# Nanobody variants against the nitrogen regulatory protein P-II

The target is the bacterial nitrogen regulatory protein P-II, possibly one domain of it.

Target sequence: MFLIQAIIRPEKMAEVTDALAEADIQALTKVPVIGRGRQSGLKVGDICYKELPKEMIMTVVEDYMKDDAVQTIIKTARVGEGNRGDGRVFVIPVAESYNIRTGEQDDE

Starting nanobody, numbered sequentially along the chain: QVQLQESGGGLVQAGGSLRLSCAASGRTDSLGQMGWFRQAPGKEREFVAAIIIRTGSTNYADSVKGRFTISRDNAKNTVYLQMNSLKPEDTAVYYCAAKDRGGRFPSDGYWGQGTQVTVSS

This is the structural model for those sequences.
Amino acid sequence: MFLIQAIIRPEKMAEVTDALAEADIQALTKVPVIGRGRQSGLKVGDICYKELPKEMIMTVVEDYMKDDAVQTIIKTARVGEGNRGDGRVFVIPVAESYNIRTGEQDDE
Amino acid sequence: QVQLQESGGGLVQAGGSLRLSCAASGRTDSLGQMGWFRQAPGKEREFVAAIIIRTGSTNYADSVKGRFTISRDNAKNTVYLQMNSLKPEDTAVYYCAAKDRGGRFPSDGYWGQGTQVTVSS
Repeated sequence: MFLIQAIIRPEKMAEVTDALAEADIQALTKVPVIGRGRQSGLKVGDICYKELPKEMIMTVVEDYMKDDAVQTIIKTARVGEGNRGDGRVFVIPVAESYNIRTGEQDDE
Repeated sequence: QVQLQESGGGLVQAGGSLRLSCAASGRTDSLGQMGWFRQAPGKEREFVAAIIIRTGSTNYADSVKGRFTISRDNAKNTVYLQMNSLKPEDTAVYYCAAKDRGGRFPSDGYWGQGTQVTVSS
């Protein structure tokens, strides 16, 4: 199984979570984060904000669902055909996963 | 509660084809996916193919890509596995599987009784 961590634009969160649900990926965790990319920040008047609010999605998927999860996030999180600041998706192998309620280890 | 009934297994020569069917009955309105797993003697059960009910999107194990096709009857809660270019390594008991949306295979799944597929060399 894989942990998918996606850092995305906050305004894309609803569209991304709806698309993930359509792909039968409903369980997820949202984490508000602050990100600094390689690009210039947001300029408001004379002030340049180099750190911007982003949202992190965390979801664990079965191996056979990994490619669908990644492509779903990329397609729905991007602006147009892709822009700087659209975010990034990390795919992290999970060695072990446990259900807290039951204490049982999850299967792959 | 969902009940699954497989059919279409049998004996076939290498290079041959079989089509498996799985009919779902009971409370099927909450199903998120249906699919197929297989288990060869002395091996662990492995994923073969799945279809997402709402979208029709499909996933395949690498070992069967290009040879197997999962499909669903739009009017029925029935899925099919078309198995082409069969190899002796495909010999296994094939299990139909289904899960409610958000569930996980295999622990949260509904399972059929299995149908034997034997591919002779």

All structures and binding outcomes on this page were computed, and none was measured in a laboratory.

## K99 in CDR3 and T55 in CDR2

The first variant changed one CDR3 residue of the starting design, K99T. It was predicted to weaken binding greatly. K99 had formed salt bridges with the target's D24 and E62. For T99 the model gave no placement it trusted, so its contacts can't be read. Threonine is short and uncharged, so the loss of both charge pairs probably explains the drop. K99 stayed.

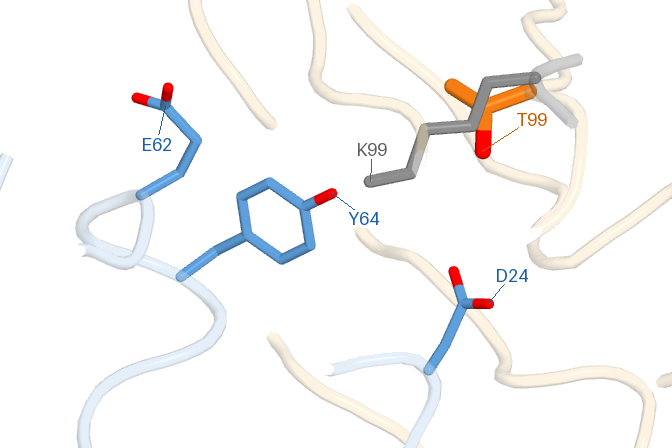
Close-up of K99T with target residues D24, E62 and Y64; the old side chain is gray, the new one orange and the target's residues blue. The close-ups each come from a single predicted structure, whose polar contacts are dashed; the text goes by what most predictions agree on, which may be fewer bonds.

The next variant carried T55Y, in CDR2. By the model it was much less likely to bind than the current lead, still the starting design. T55 had rested against the target's E22, and Y55 could not be placed reliably. Tyrosine is far larger than threonine, so crowding is a plausible cause. T55 was kept.

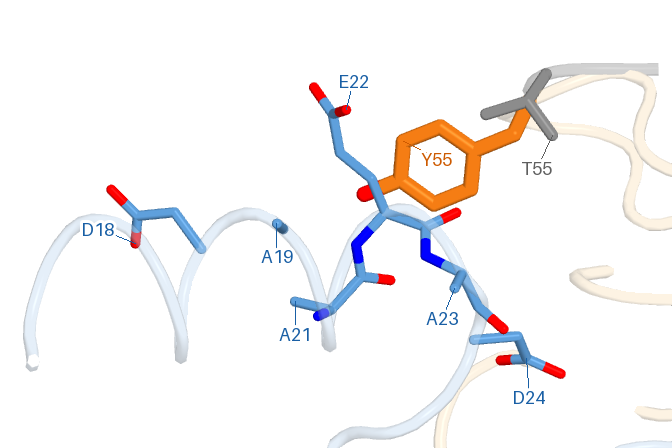
Close-up of T55Y, laid onto the earlier design's pose, with target residues D18, A19, A21, E22, A23 and D24.

## F105 and R104 in CDR3

F105R was tried next, and it was predicted to weaken binding, though less drastically. F105 had lain against the target's Y64, while its backbone hydrogen-bonded to E62. R105 gave up both contacts and used its side chain to hydrogen-bond to the backbone of D107. Elsewhere, the binder's A50 moved against Y64 and N59 lost its hydrogen bond to D68. The likely cost was an aromatic contact with Y64 that arginine did not replace. The change was dropped.

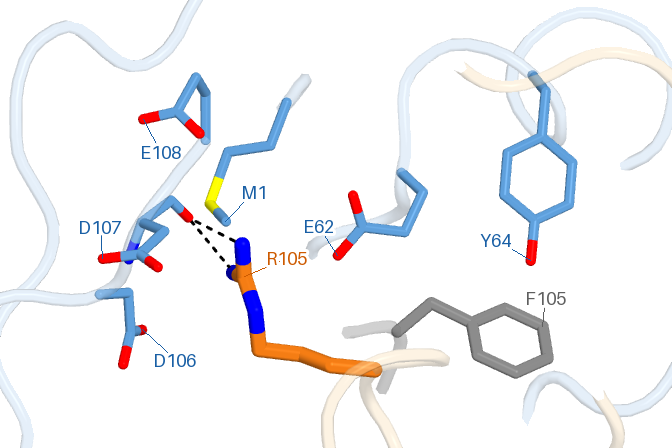
Close-up of F105R with target residues M1, E62, Y64, D106, D107 and E108.

One position earlier, R104N was also less likely to bind than the current lead, by the model. R104 had lain along the target's E62, and N104 only grazed it. The binder's A50 gained contact with Y64, but T55 came away from E22. Asparagine is shorter and carries no charge, which may be why it suited a spot beside an acidic residue less well. R104 remained.

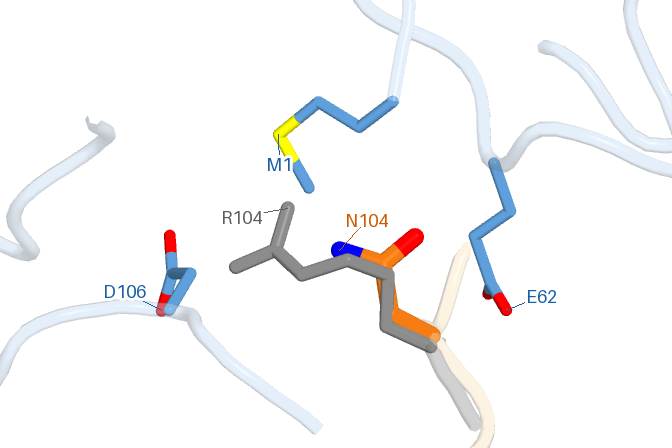
Close-up of R104N with target residues M1, E62 and D106.

A double change followed, R54P in CDR2 with R104L in CDR3. It too was expected to bind less well. R54 had formed a salt bridge with the target's E22 and R104 had rested against E62; neither replacement held a steady contact with the target. F105 also lost Y64, while P106 gained D106. Removing two positive charges from an acidic surface probably hurt, but this variant cannot divide the blame. Both arginines stayed.

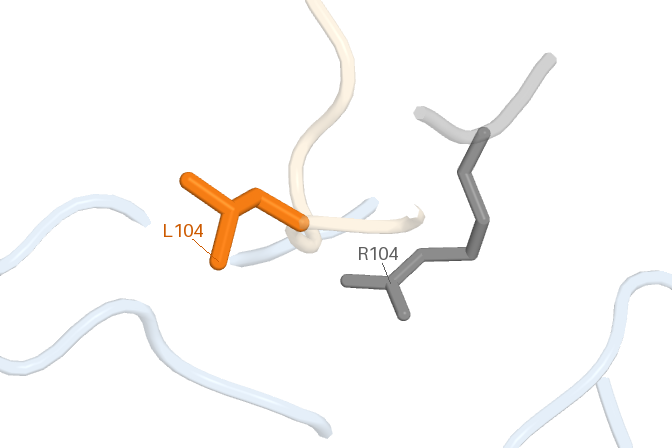
Close-up of R104L, with the old binder laid onto the new pose and no target residue close enough to be drawn.

## G102 in CDR3

G102Y came next, and the model predicted a large loss of binding. G102 had no side chain to offer, but its backbone hydrogen-bonded to the target's D24. No dependable position emerged for Y102. The bulky ring may simply have lacked room. The glycine was retained.

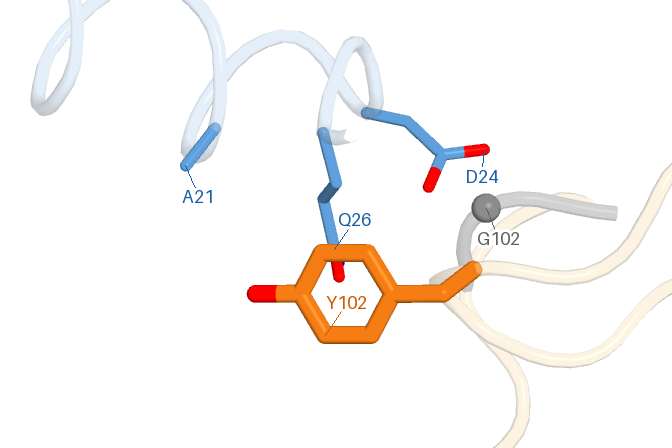
Close-up of G102Y, laid onto the earlier design's pose, with target residues A21, D24 and Q26.

The same position was then given a smaller, non-aromatic side chain, G102L. Again the variant was far less likely to bind, by the model, and again the new residue had no trustworthy placement. Since leucine and tyrosine fared alike, the trouble probably lay in having a sizeable side chain here at all. G102 stayed in the lead.

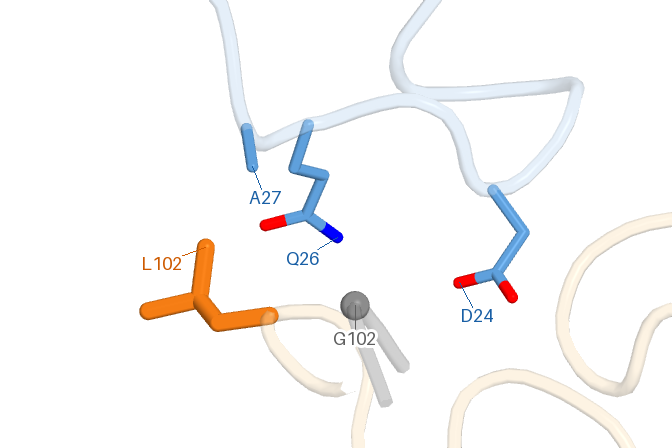
Close-up of G102L with target residues D24, Q26 and A27.

## G32 and Q33 in CDR1

The next variant paired G32R in CDR1 with I52Y in CDR2. Its predicted binding fell sharply. G32 had made only slight contact with the target's D24, and I52 had rested against A23. Neither new side chain was placed with confidence. Both were much larger than what they replaced, so a clash is plausible at either site, and the pair does not say which mattered. Neither change was kept.

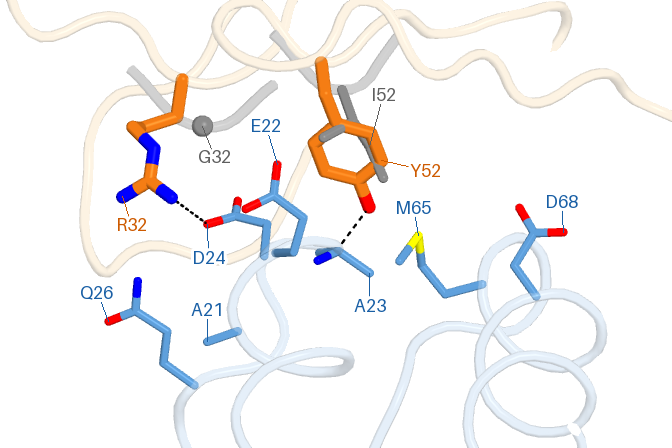
Close-up of G32R and I52Y with target residues A21, E22, A23, D24, Q26, M65 and D68.

G32Y then tested position 32 alone. This single change was also predicted to weaken binding severely, and the model could not settle on a position for Y32. An added side chain at 32 was therefore enough to do harm in the model, probably through its bulk. The lead kept G32.

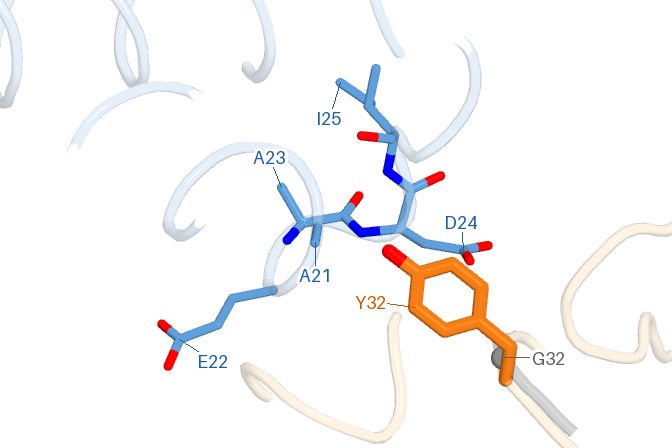
Close-up of G32Y, laid onto the earlier design's pose, with target residues A21, E22, A23, D24 and I25.

A gentler pair in CDR1 came after it, G32S with Q33N. By the model it was still far less likely to bind than the current lead. Q33 had both touched and hydrogen-bonded to the target's D24 and Y64, and neither S32 nor N33 had a reliable placement. Asparagine has the same amide as glutamine on a shorter chain, so it may not have reached both partners. The added serine could equally be at fault. Both original residues stayed.

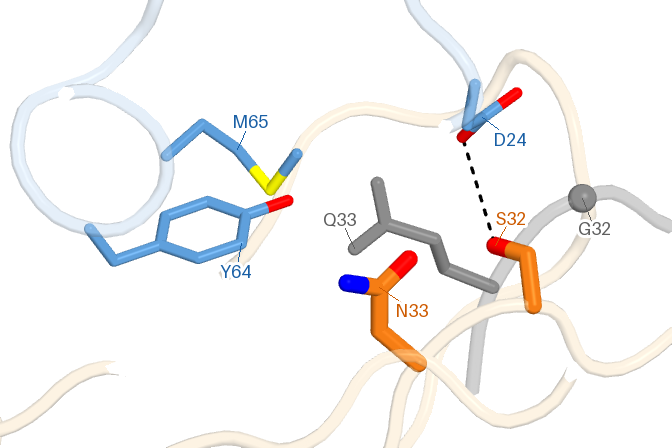
Close-up of G32S and Q33N with target residues D24, Y64 and M65.

## I52 and S57 in CDR2, with G102 in CDR3

I52L and G102P were then made together. The outcome was another large predicted loss. I52 had rested against the target's A23, and G102 had held D24 through its backbone; no confident placement was found for L52 or P102. Every replacement tried at G102 had now fared badly, so the proline is a reasonable suspect, but I52L was not tested alone. Both changes were set aside.

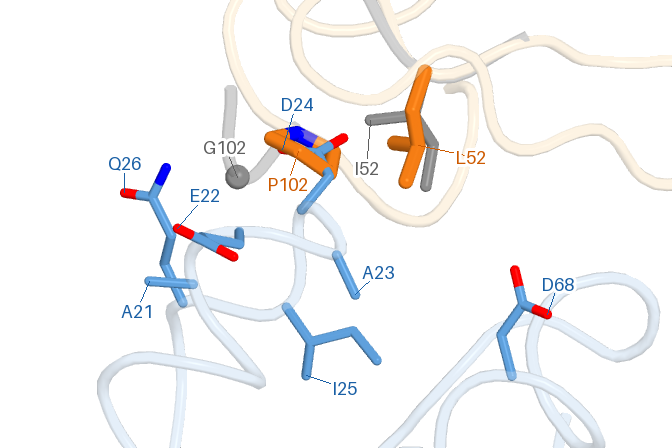
Close-up of I52L and G102P, laid onto the earlier design's pose, with target residues A21, E22, A23, D24, I25, Q26 and D68.

S57R, also in CDR2, was predicted to strengthen binding and became the current lead. S57 had made only a marginal contact with the target's D68. R57 formed a salt bridge with D68, hydrogen-bonded to T72 and lay against A23. Nearby, I52 gained contact with D24, while N59 lost its hydrogen bond to D68. K99 exchanged its salt bridge with D24 for a hydrogen bond to Y64. A long, positive side chain facing an acidic residue probably accounts for the gain. Later variants all carried R57 unless it was itself changed.

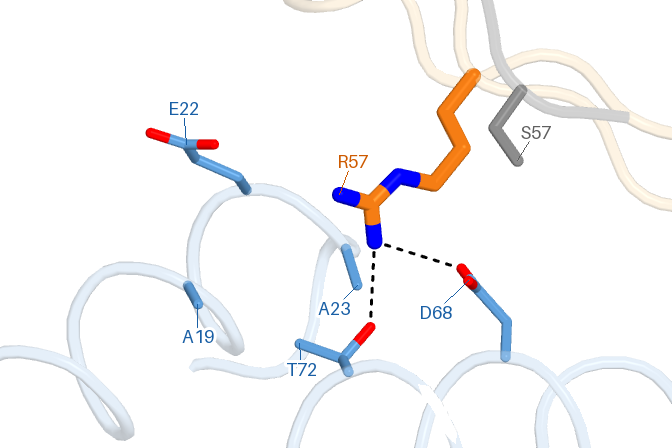
Close-up of S57R with target residues A19, E22, A23, D68 and T72.

## R104 and P106 in CDR3

R104F and P106S were combined on the new lead. Predicted binding was essentially unchanged, so neither was carried forward. In this lead, R104 lay against the target's V60 and E62 and formed a salt bridge with D106. F104 gave up that charge pair but touched M1, V60 and E62. P106 had rested against D107, whereas S106 hydrogen-bonded to E62 through both backbone and side chain. K99 returned to D24, losing E62 and Y64, and T55 left E22. Gains and losses may have roughly cancelled.

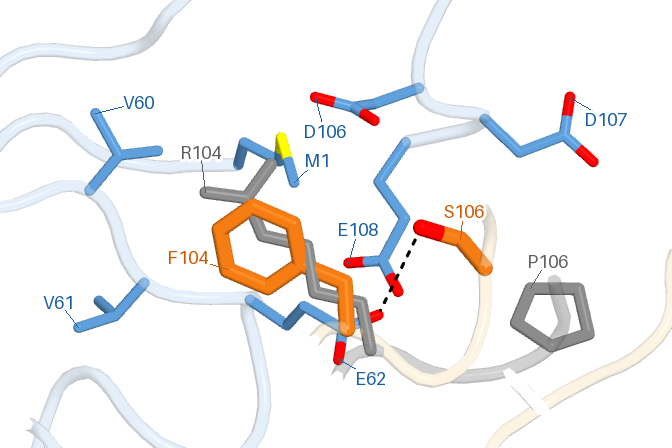
Close-up of R104F and P106S with target residues M1, V60, V61, E62, D106, D107 and E108.

## T55, R57 and I52 in CDR2

The next variant joined T55P with R57H. It was predicted to weaken binding. T55 had been touching the target's E22 and hydrogen-bonding to its backbone; P55 kept the touch but not the bond. H57 still hydrogen-bonded to D68 but lost the salt bridge, T72 and A23. Histidine is shorter than arginine and less reliably charged, which may have contributed, though the two changes were not separated. The lead kept T55 and R57.

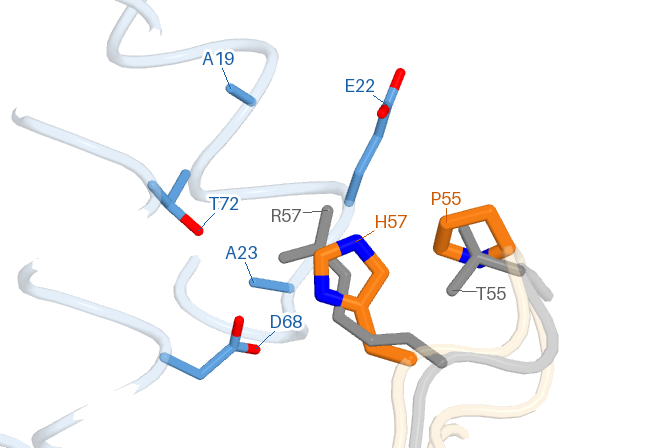
Close-up of T55P and R57H with target residues A19, E22, A23, D68 and T72.

I52M was then tried alone, and by the model it was less likely to bind. M52 rested against the target's A23 and D24 just as I52 had. The only listed loss was T55's contact with E22, so the contacts explain the result only in part. I52 was retained.

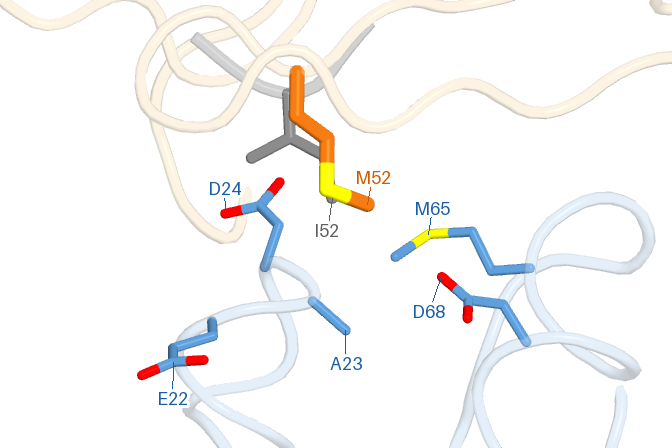
Close-up of I52M with target residues E22, A23, D24, M65 and D68.

## R101 and R104 in CDR3

R101P was paired with R104F. The model predicted stronger binding, and both changes entered the lead. R101 had only brushed the target's D24 and Q26, and P101 did the same. F104 lost V60 and the salt bridge with D106, but rested against M1, E62 and D106. K99 regained its salt bridge with D24 while losing its hydrogen bond to Y64; F105 reached E62 and P106 reached E108. Phenylalanine's greasy surface may have suited M1, but R104F had brought no clear gain alongside P106S, so the credit belongs to the pair.

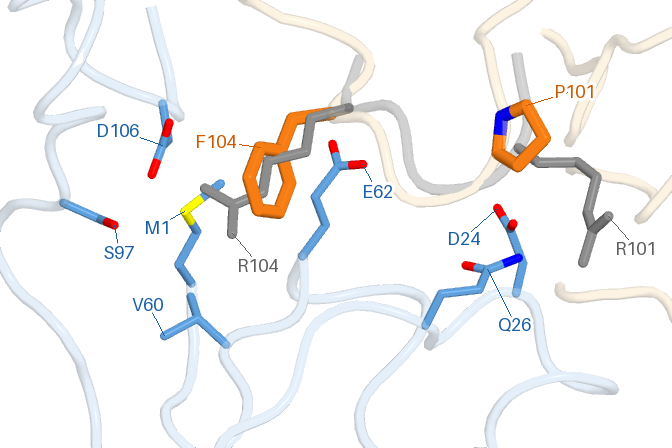
Close-up of R101P and R104F with target residues M1, D24, Q26, V60, E62, S97 and D106.

## The final design

The overall best design carried S57R, R101P and R104F. It was predicted to bind far better than the starting design, with moderate confidence in the modelled interface.

Final sequence: QVQLQESGGGLVQAGGSLRLSCAASGRTDSLGQMGWFRQAPGKEREFVAAIIIRTGRTNYADSVKGRFTISRDNAKNTVYLQMNSLKPEDTAVYYCAAKDPGGFFPSDGYWGQGTQVTVSS

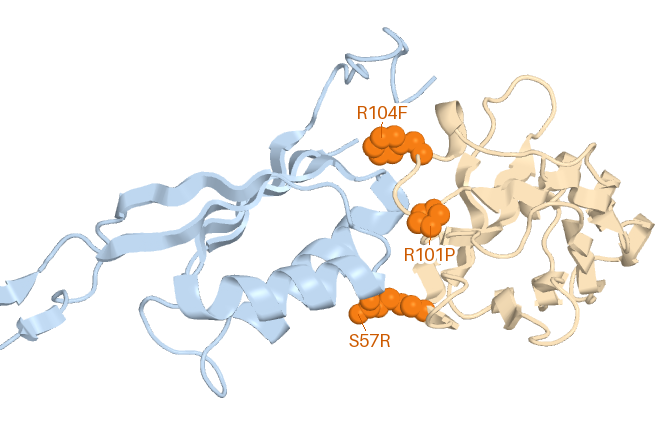
The whole final complex, with the target pale blue, the binder pale orange and the side chains that differ from the start shown as orange spheres.

## What this target wants from a binder

The predictions favor positive side chains opposite the target's acidic residues. K99 paired with D24, and threonine there fared very badly. At 57, arginine paired with D68 and improved on serine; histidine did worse, though T55P came with it. R54 paired with E22, but its loss was tested only alongside R104L.

They also favor keeping G32 and G102. Every variant with a side chain at either position was predicted to be much worse, although some carried a second change. T55 is best left small, since tyrosine was strongly disfavored. I52 is best kept: methionine alone was worse, and the other replacements were tested only in pairs.

Aromatic F105 suited Y64 better than arginine did. Position 104 is subtler: asparagine was worse than arginine, while phenylalanine was predicted to help only together with R101P. Q33 touched both D24 and Y64 and is worth keeping, though its one replacement was never tested alone.